The target is a bacterial addiction module antidote protein.

Target sequence: MKTRRAYQPDLIESLRDSGEAEEYLNAALEENDPELFLLALRNVAEAQGGIAQLAEKAKLNRESLYRMLSDRGNPEFRSLDALLHALGFRLAVTVNR

Starting minibinder: MSKKVRLGLIIDKALVMKNRMSGSDDIEMSFKYEDGILEITLKKKKMTRTLTEEVESEEDAEEVIEAVKEL

Computed backbone of the complex, before any changes:
Amino acid sequence: MKTRRAYQPDLIESLRDSGEAEEYLNAALEENDPELFLLALRNVAEAQGGIAQLAEKAKLNRESLYRMLSDRGNPEFRSLDALLHALGFRLAVTVNR
Amino acid sequence: MSKKVRLGLIIDKALVMKNRMSGSDDIEMSFKYEDGILEITLKKKKMTRTLTEEVESEEDAEEVIEAVKEL
Repeated sequence: MKTRRAYQPDLIESLRDSGEAEEYLNAALEENDPELFLLALRNVAEAQGGIAQLAEKAKLNRESLYRMLSDRGNPEFRSLDALLHALGFRLAVTVNR
Repeated sequence: MSKKVRLGLIIDKALVMKNRMSGSDDIEMSFKYEDGILEITLKKKKMTRTLTEEVESEEDAEEVIEAVKEL
């Protein structure tokens, strides 16, 4: 049997590991590109149970979360902070050299 | 970071870069990974172009964008 795998399911499976998700999100942040980070965050949210469950956990409106994480989204800091905590992460600042 | 996740970031970069390109809205991009080879499919209307790469670096995202520009 010859199987061609769609890449997205393989990525999502890997991102269920919190250490992999952490490295992935930080690597996206290093690109200094907000659209890239939002895409990466959408993928992590999908891997960690889906956006609907995440909204419930973070006590955010489900539709607001979908909009916030869209390619044109601009999440408020408090919402992003709540989302990351619901995913088991926290924000940190490092020197950019 | 595992190889699969590193490839994911490269694919993400290509998608974001493509979305910013003027005139690229009618080009669809899809990705499949099999046995160490990333297969990238570009579709524009009835035209289909497939790229296959052993992807190890961020330079591969730029190659995908160059292919999109050729369509």

Every structure and effect on binding here is a model's computed estimate, presumably reasonable but never measured.

## Round 1: Leu9Phe

Leu9, in the binder's first helix, nestles against the target's Tyr24, Ala27, Ala28 and Leu36. What does Leu9Phe do?

Predicted binding is greatly reduced. The model finds no reliable placement for the binder, perhaps because a rigid ring fits this hydrophobic pocket poorly.

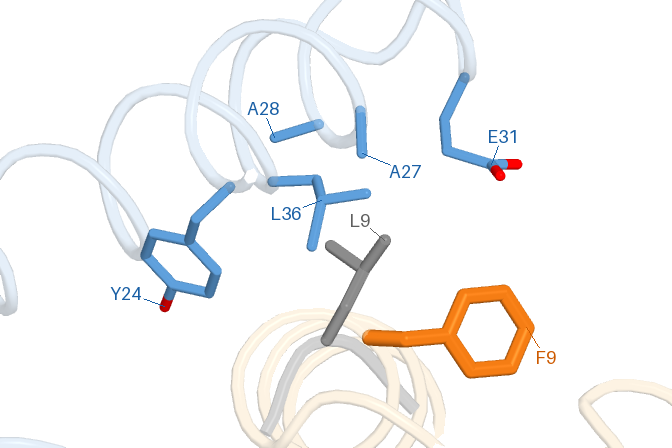
Leu9Phe overlaid on the parent's pose near Tyr24, Ala27, Ala28 and Leu36, with the old side chain gray, the new one orange and target residues blue. Each close-up shows one of several predicted models, with close polar atoms joined by dashes; the text follows the consensus of the predictions, so the two can differ.

## Round 2: Glu34Asp

The binder's Glu34, in its first strand, makes no lasting target contact. Does Glu34Asp matter?

Predicted binding is unchanged. Asp34 keeps the charge and also stays off the target, although binder Leu7 loses touch with target Tyr7.

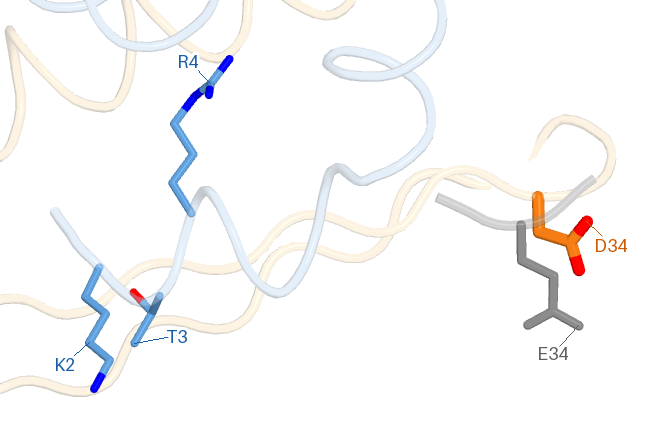
Glu34Asp near target Lys2, Thr3 and Arg4.

## Round 3: Lys4Gln

Lys4, in the binder's first helix, forms a backbone hydrogen bond with target Tyr7. How does Lys4Gln fare?

It is predicted to be tolerated. Gln4 adds contact with target Asp10 and keeps the bond, which presumably needs no particular side chain.

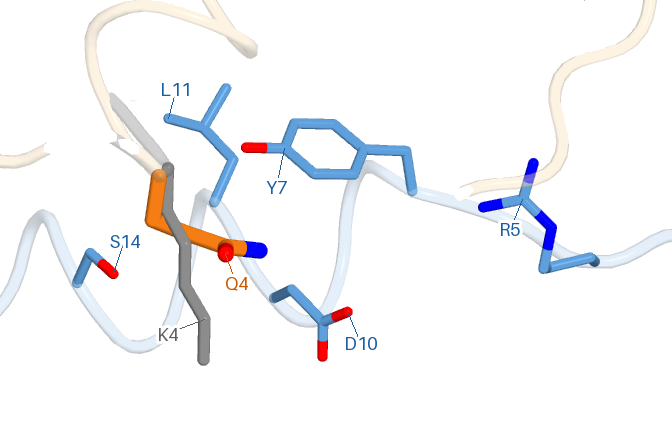
Lys4Gln near target Tyr7, Asp10 and Leu11.

## Round 4: Leu7Lys/Asp26Asn

The binder's helical Leu7 leans on target Tyr7, while its loop residue Asp26 has no regular partner. What follows from Leu7Lys/Asp26Asn?

Predicted affinity rises, and this becomes the parent sequence. Neither new residue holds the target, but the binder shifts: its Val5 reaches target Leu11, and its Glu58 leaves the like-charged target Glu31. Both mutations make the binder more positive, which may suit this acidic surface, but neither can be credited alone.

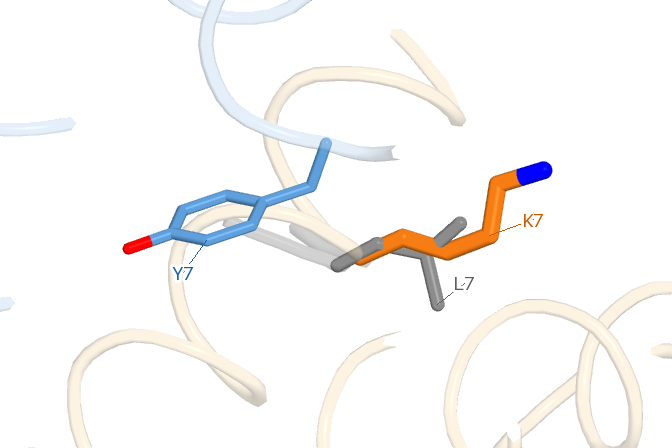
Leu7Lys beside target Tyr7.

## Round 5: Val5Arg

Val5, in the binder's first helix, rests against target Leu11, Leu15, Glu20 and Tyr24. What happens with Val5Arg?

Predicted affinity falls sharply. Arg5 forms salt bridges with target Glu20 and Glu23 but abandons the leucines, and the binder's Met1 and Ser2 lose contacts. Exposed ion pairs apparently cannot replace the hydrophobic fit.

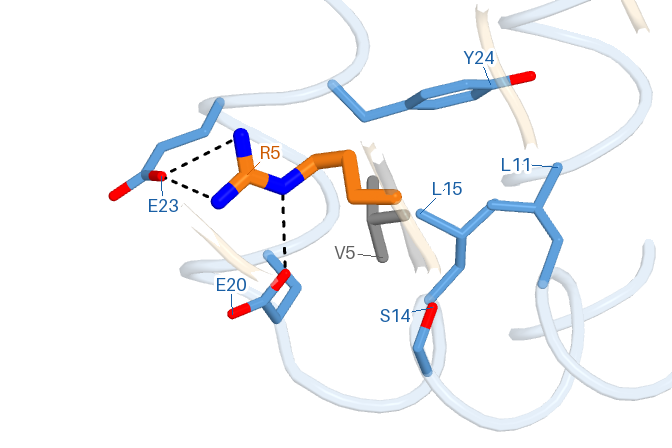
Val5Arg among target Leu11, Leu15, Glu20, Glu23 and Tyr24.

## Round 6: Asp12Gln/Lys13Ile

On the same helix, Asp12 hydrogen-bonds to target Tyr7 and Tyr24 and touches Leu39, while Lys13 lies against Leu36 and forms a salt bridge with Glu31. What is the effect of Asp12Gln/Lys13Ile?

The pair is predicted to be severely damaging, leaving the binder's position uncertain. Isoleucine cannot form the salt bridge, and glutamine may misplace the hydrogen bonds; either or both could be responsible.

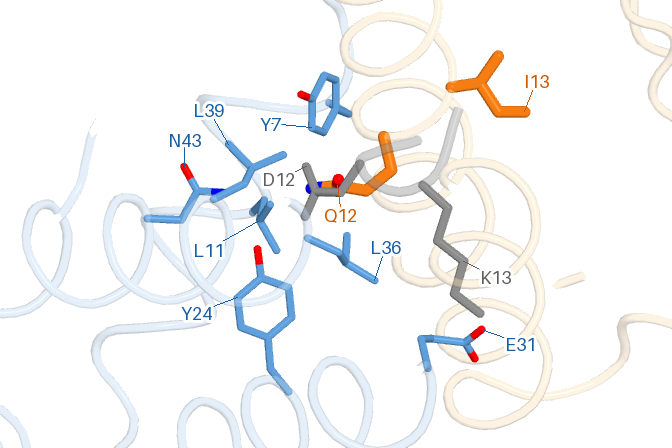
Asp12Gln/Lys13Ile overlaid on the parent's pose near target Tyr7, Tyr24, Glu31 and Leu36.

## Round 7: Arg20Lys

Further along that helix, Arg20 pairs with the target's Asp33 and Glu35. How does Arg20Lys compare?

Predicted binding holds steady. Lys20 bridges only to Asp33, and binder Met1 slips off target Ala27, so keeping the positive charge seems enough.

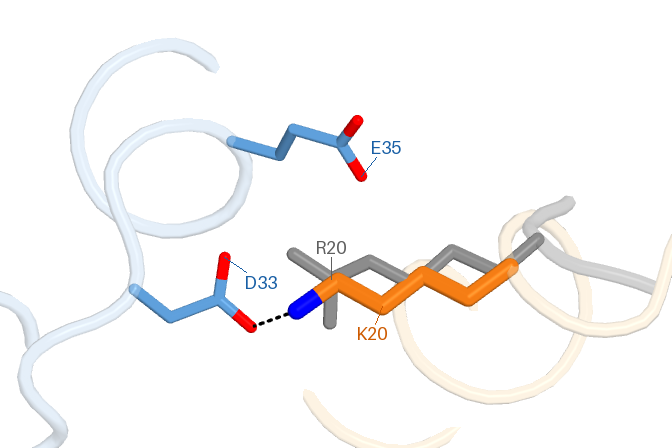
Arg20Lys with target Asp33 and Glu35.

## Round 8: Ser22Gly

Ser22 lies in a binder loop, clear of the target. What does Ser22Gly bring?

Predicted binding is greatly improved, and the mutation joins the parent sequence. Gly22 is equally detached, so contacts do not explain the gain. Glycine might let the loop turn with less strain.

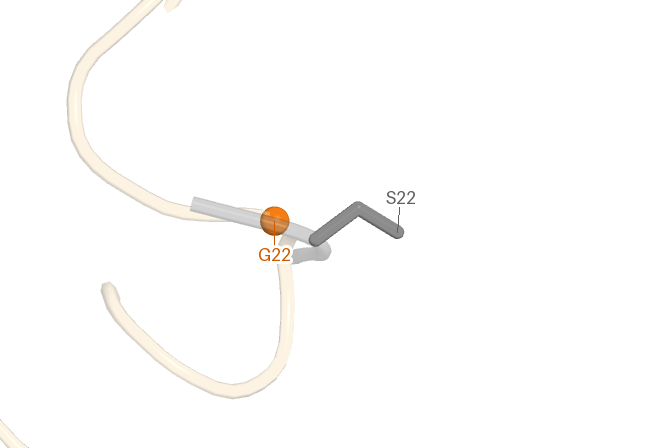
Ser22Gly, with no target residue close enough to draw.

## Round 9: Met1Leu/Leu9Ile

The binder's Met1 covers target Glu23, Tyr24 and Ala27, with a backbone hydrogen bond to Glu23, and Leu9 occupies its pocket. How does Met1Leu/Leu9Ile perform?

It matches the parent in silico and is not kept. Leu1 loses Tyr24 and the hydrogen bond, Ile9 loses Leu36, and binder Ser2 and Val5 shift toward Glu23. Similarly sized hydrophobic residues seem to permit a comparable arrangement.

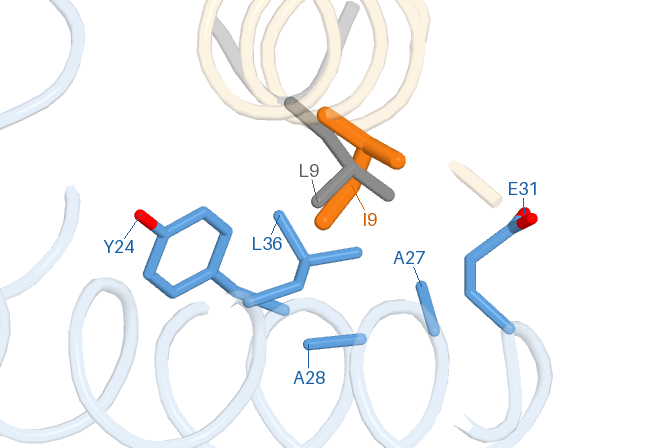
Leu9Ile near target Tyr24, Ala27, Ala28 and Leu36.

## Round 10: Thr52Ala

Thr52, in the binder's third strand, sits away from the target. Does Thr52Ala make a difference?

Predicted affinity stays level. Ala52 also makes no contact, and a salt bridge appearing between binder Glu70 and target Arg4 brings no evident benefit.

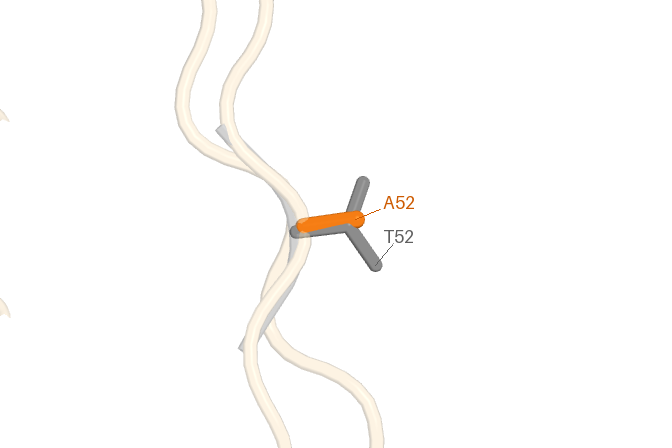
Thr52Ala, with no target residue within drawing range.

## Round 11: Leu9Met

Binder Leu9 still meets target Tyr24, Ala27, Ala28 and Leu36. What about Leu9Met?

This underperforms badly in silico, and no dependable complex emerges. Methionine is hydrophobic but longer and unbranched, suggesting that the pocket selects for shape.

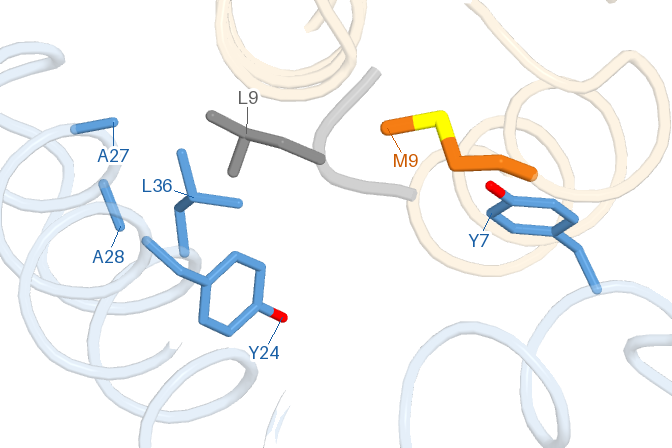
Leu9Met overlaid on the parent's pose near target Tyr24, Ala27, Ala28 and Leu36.

## Round 12: Ser24Gly

The binder's loop residue Ser24 has no consistent target partner. What comes of Ser24Gly?

Predicted binding is unchanged. Gly24 gains no contact, and this part of the loop apparently has little use for extra flexibility.

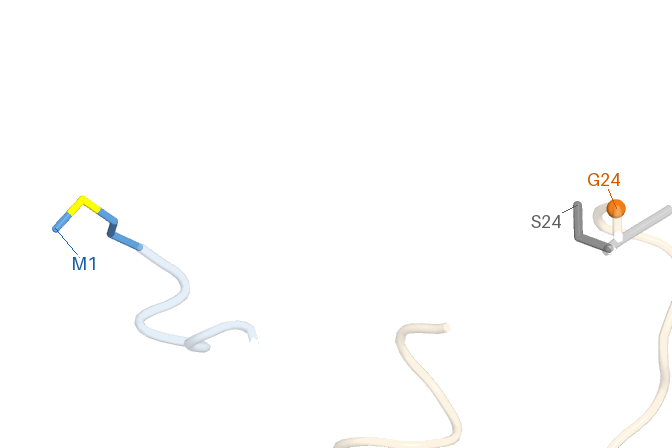
Ser24Gly near target Met1.

## Round 13: Ile11Leu

Ile11, in the binder's first helix, presses against target Tyr7. How does Ile11Leu fare?

Predicted binding is drastically reduced, and the model cannot place the binder with confidence. Moving the side chain's branch may spoil the fit against Tyr7 or within the binder itself.

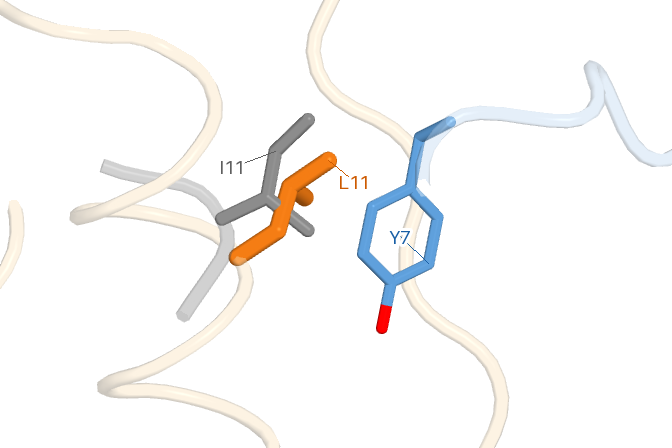
Ile11Leu beside target Tyr7.

## Round 14: Met1Phe

The binder's Met1 spans target Glu23, Tyr24 and Ala27. What does Met1Phe change?

Predicted affinity falls. Phe1 keeps Tyr24 and Glu23, including the backbone bond, but misses Ala27. Methionine and leucine both reach that alanine, so an aliphatic chain may follow this surface better than a ring.

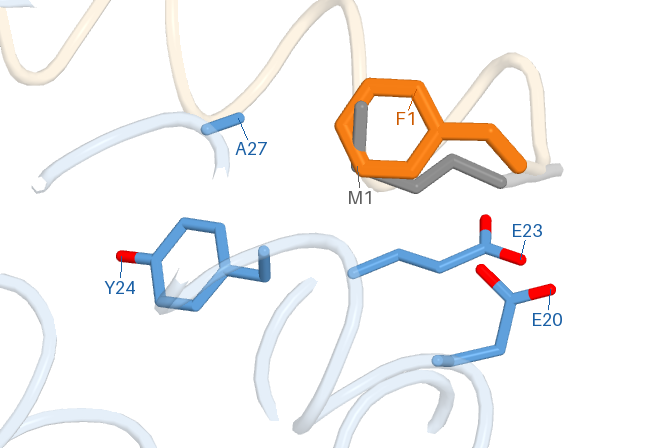
Met1Phe near target Glu23, Tyr24 and Ala27.

## Round 15: Leu9Val/Ser24Asn

Binder Leu9 fills the pocket between target Tyr24 and Leu36, while binder Ser24 stays free. What results from Leu9Val/Ser24Asn?

The variant underperforms in silico. Val9 retains only Tyr24, Asn24 finds no partner, and binder Met1 and Val5 lose contacts. Valine is probably too short, though the loop mutation may contribute.

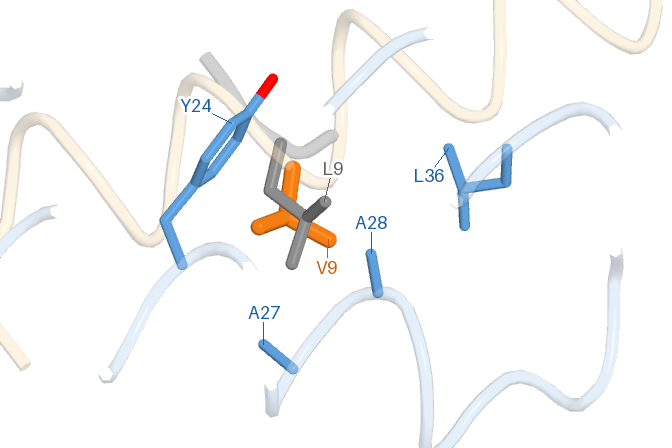
Leu9Val near target Tyr24, Ala27, Ala28 and Leu36.

## Round 16: Lys18Leu

Lys18, in the binder's first helix, has no persistent target contact. What does Lys18Leu do?

It is predicted to be damaging. Leu18 only grazes target Arg4, and the binder shifts: its Ile11 trades target Tyr7 for Gln8, while its Asp12 and Asn19 hydrogen-bond to Gln8 and Arg4, respectively. These gains may not offset losing the aromatic contact and a positive charge.

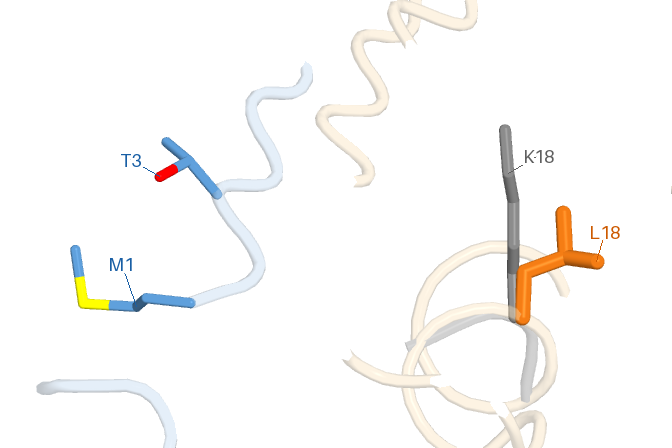
Lys18Leu near target Met1 and Thr3.

## Round 17: Lys45Gly

Lys45 sits in a binder loop remote from the target. Does Lys45Gly affect the prediction?

Predicted binding is improved, and the mutation enters the parent sequence. Gly45 touches nothing on the target, so contacts offer no explanation; an easier turn is one possibility.

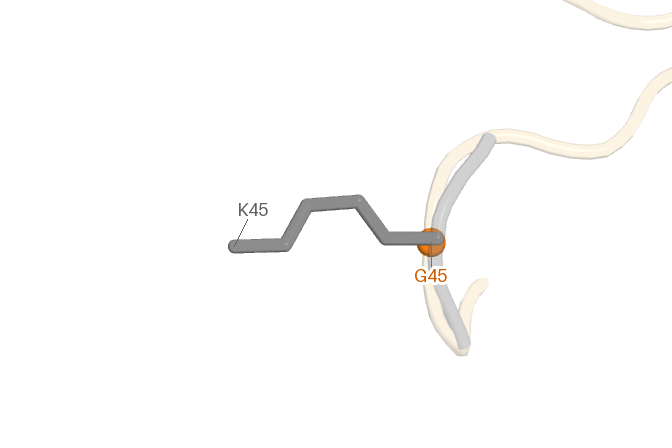
Lys45Gly, with no target residue near enough to show.

## Round 18: Glu66Gln

Glu66, in the binder's second helix, lies against target Arg4 in a salt bridge. What happens with Glu66Gln?

The mutation is predicted to be tolerated but is not kept. Neutral Gln66 releases Arg4, suggesting that this ion pair contributes little.

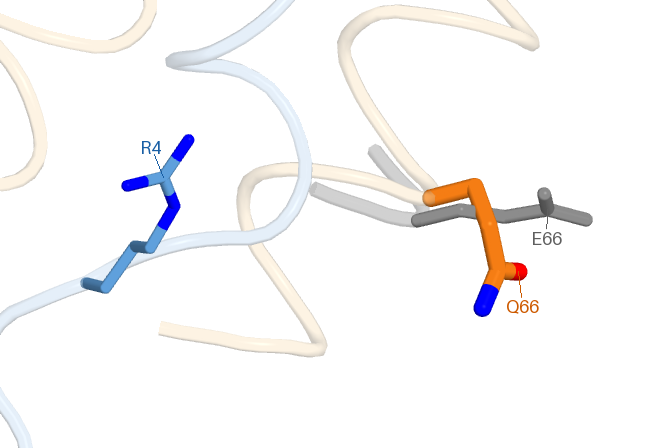
Glu66Gln beside target Arg4.

## What the target wants

The best design carries Leu7Lys/Ser22Gly/Asp26Asn/Lys45Gly and far outperforms the starting sequence in silico, with a confidently modelled interface.

Final sequence: MSKKVRKGLIIDKALVMKNRMGGSDNIEMSFKYEDGILEITLKKGKMTRTLTEEVESEEDAEEVIEAVKEL

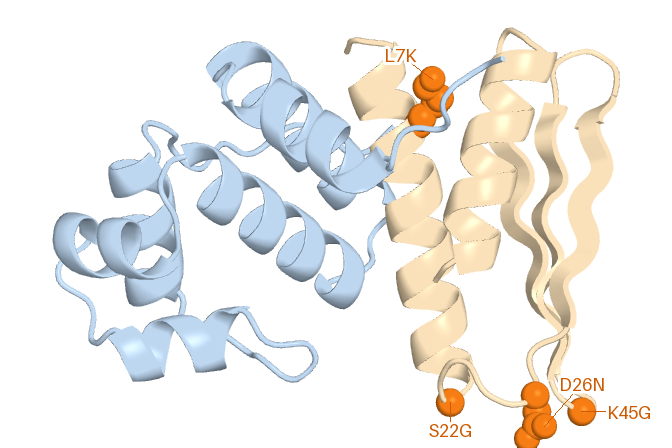
The final complex, with the target pale blue, the binder pale orange and the side chains that differ from the start as orange spheres.

The predictions favor a binder whose first helix presents closely fitting aliphatic side chains: Val5 against target Leu11, Leu15 and Tyr24, Leu9 between Tyr24, Ala27, Ala28 and Leu36, and Ile11 against Tyr7. Binder Met1 extends this surface, as does Val16, which was never varied. Leucine at position 1 and isoleucine at 9 are tolerated together.

Around this core, the predictions favor keeping binder Asp12 to hydrogen-bond with target Tyr24, Lys13 to pair with Glu31, and a positive residue at 20 facing Asp33, although positions 12 and 13 were only changed together. Binder Glu66's bridge to target Arg4 appears optional. Away from the interface, glycine is favored at loop positions 22 and 45.

The substitutions to avoid, by these predictions, are phenylalanine at binder position 1 or 9, methionine and probably valine at 9, arginine at 5, and leucine at 11 or 18.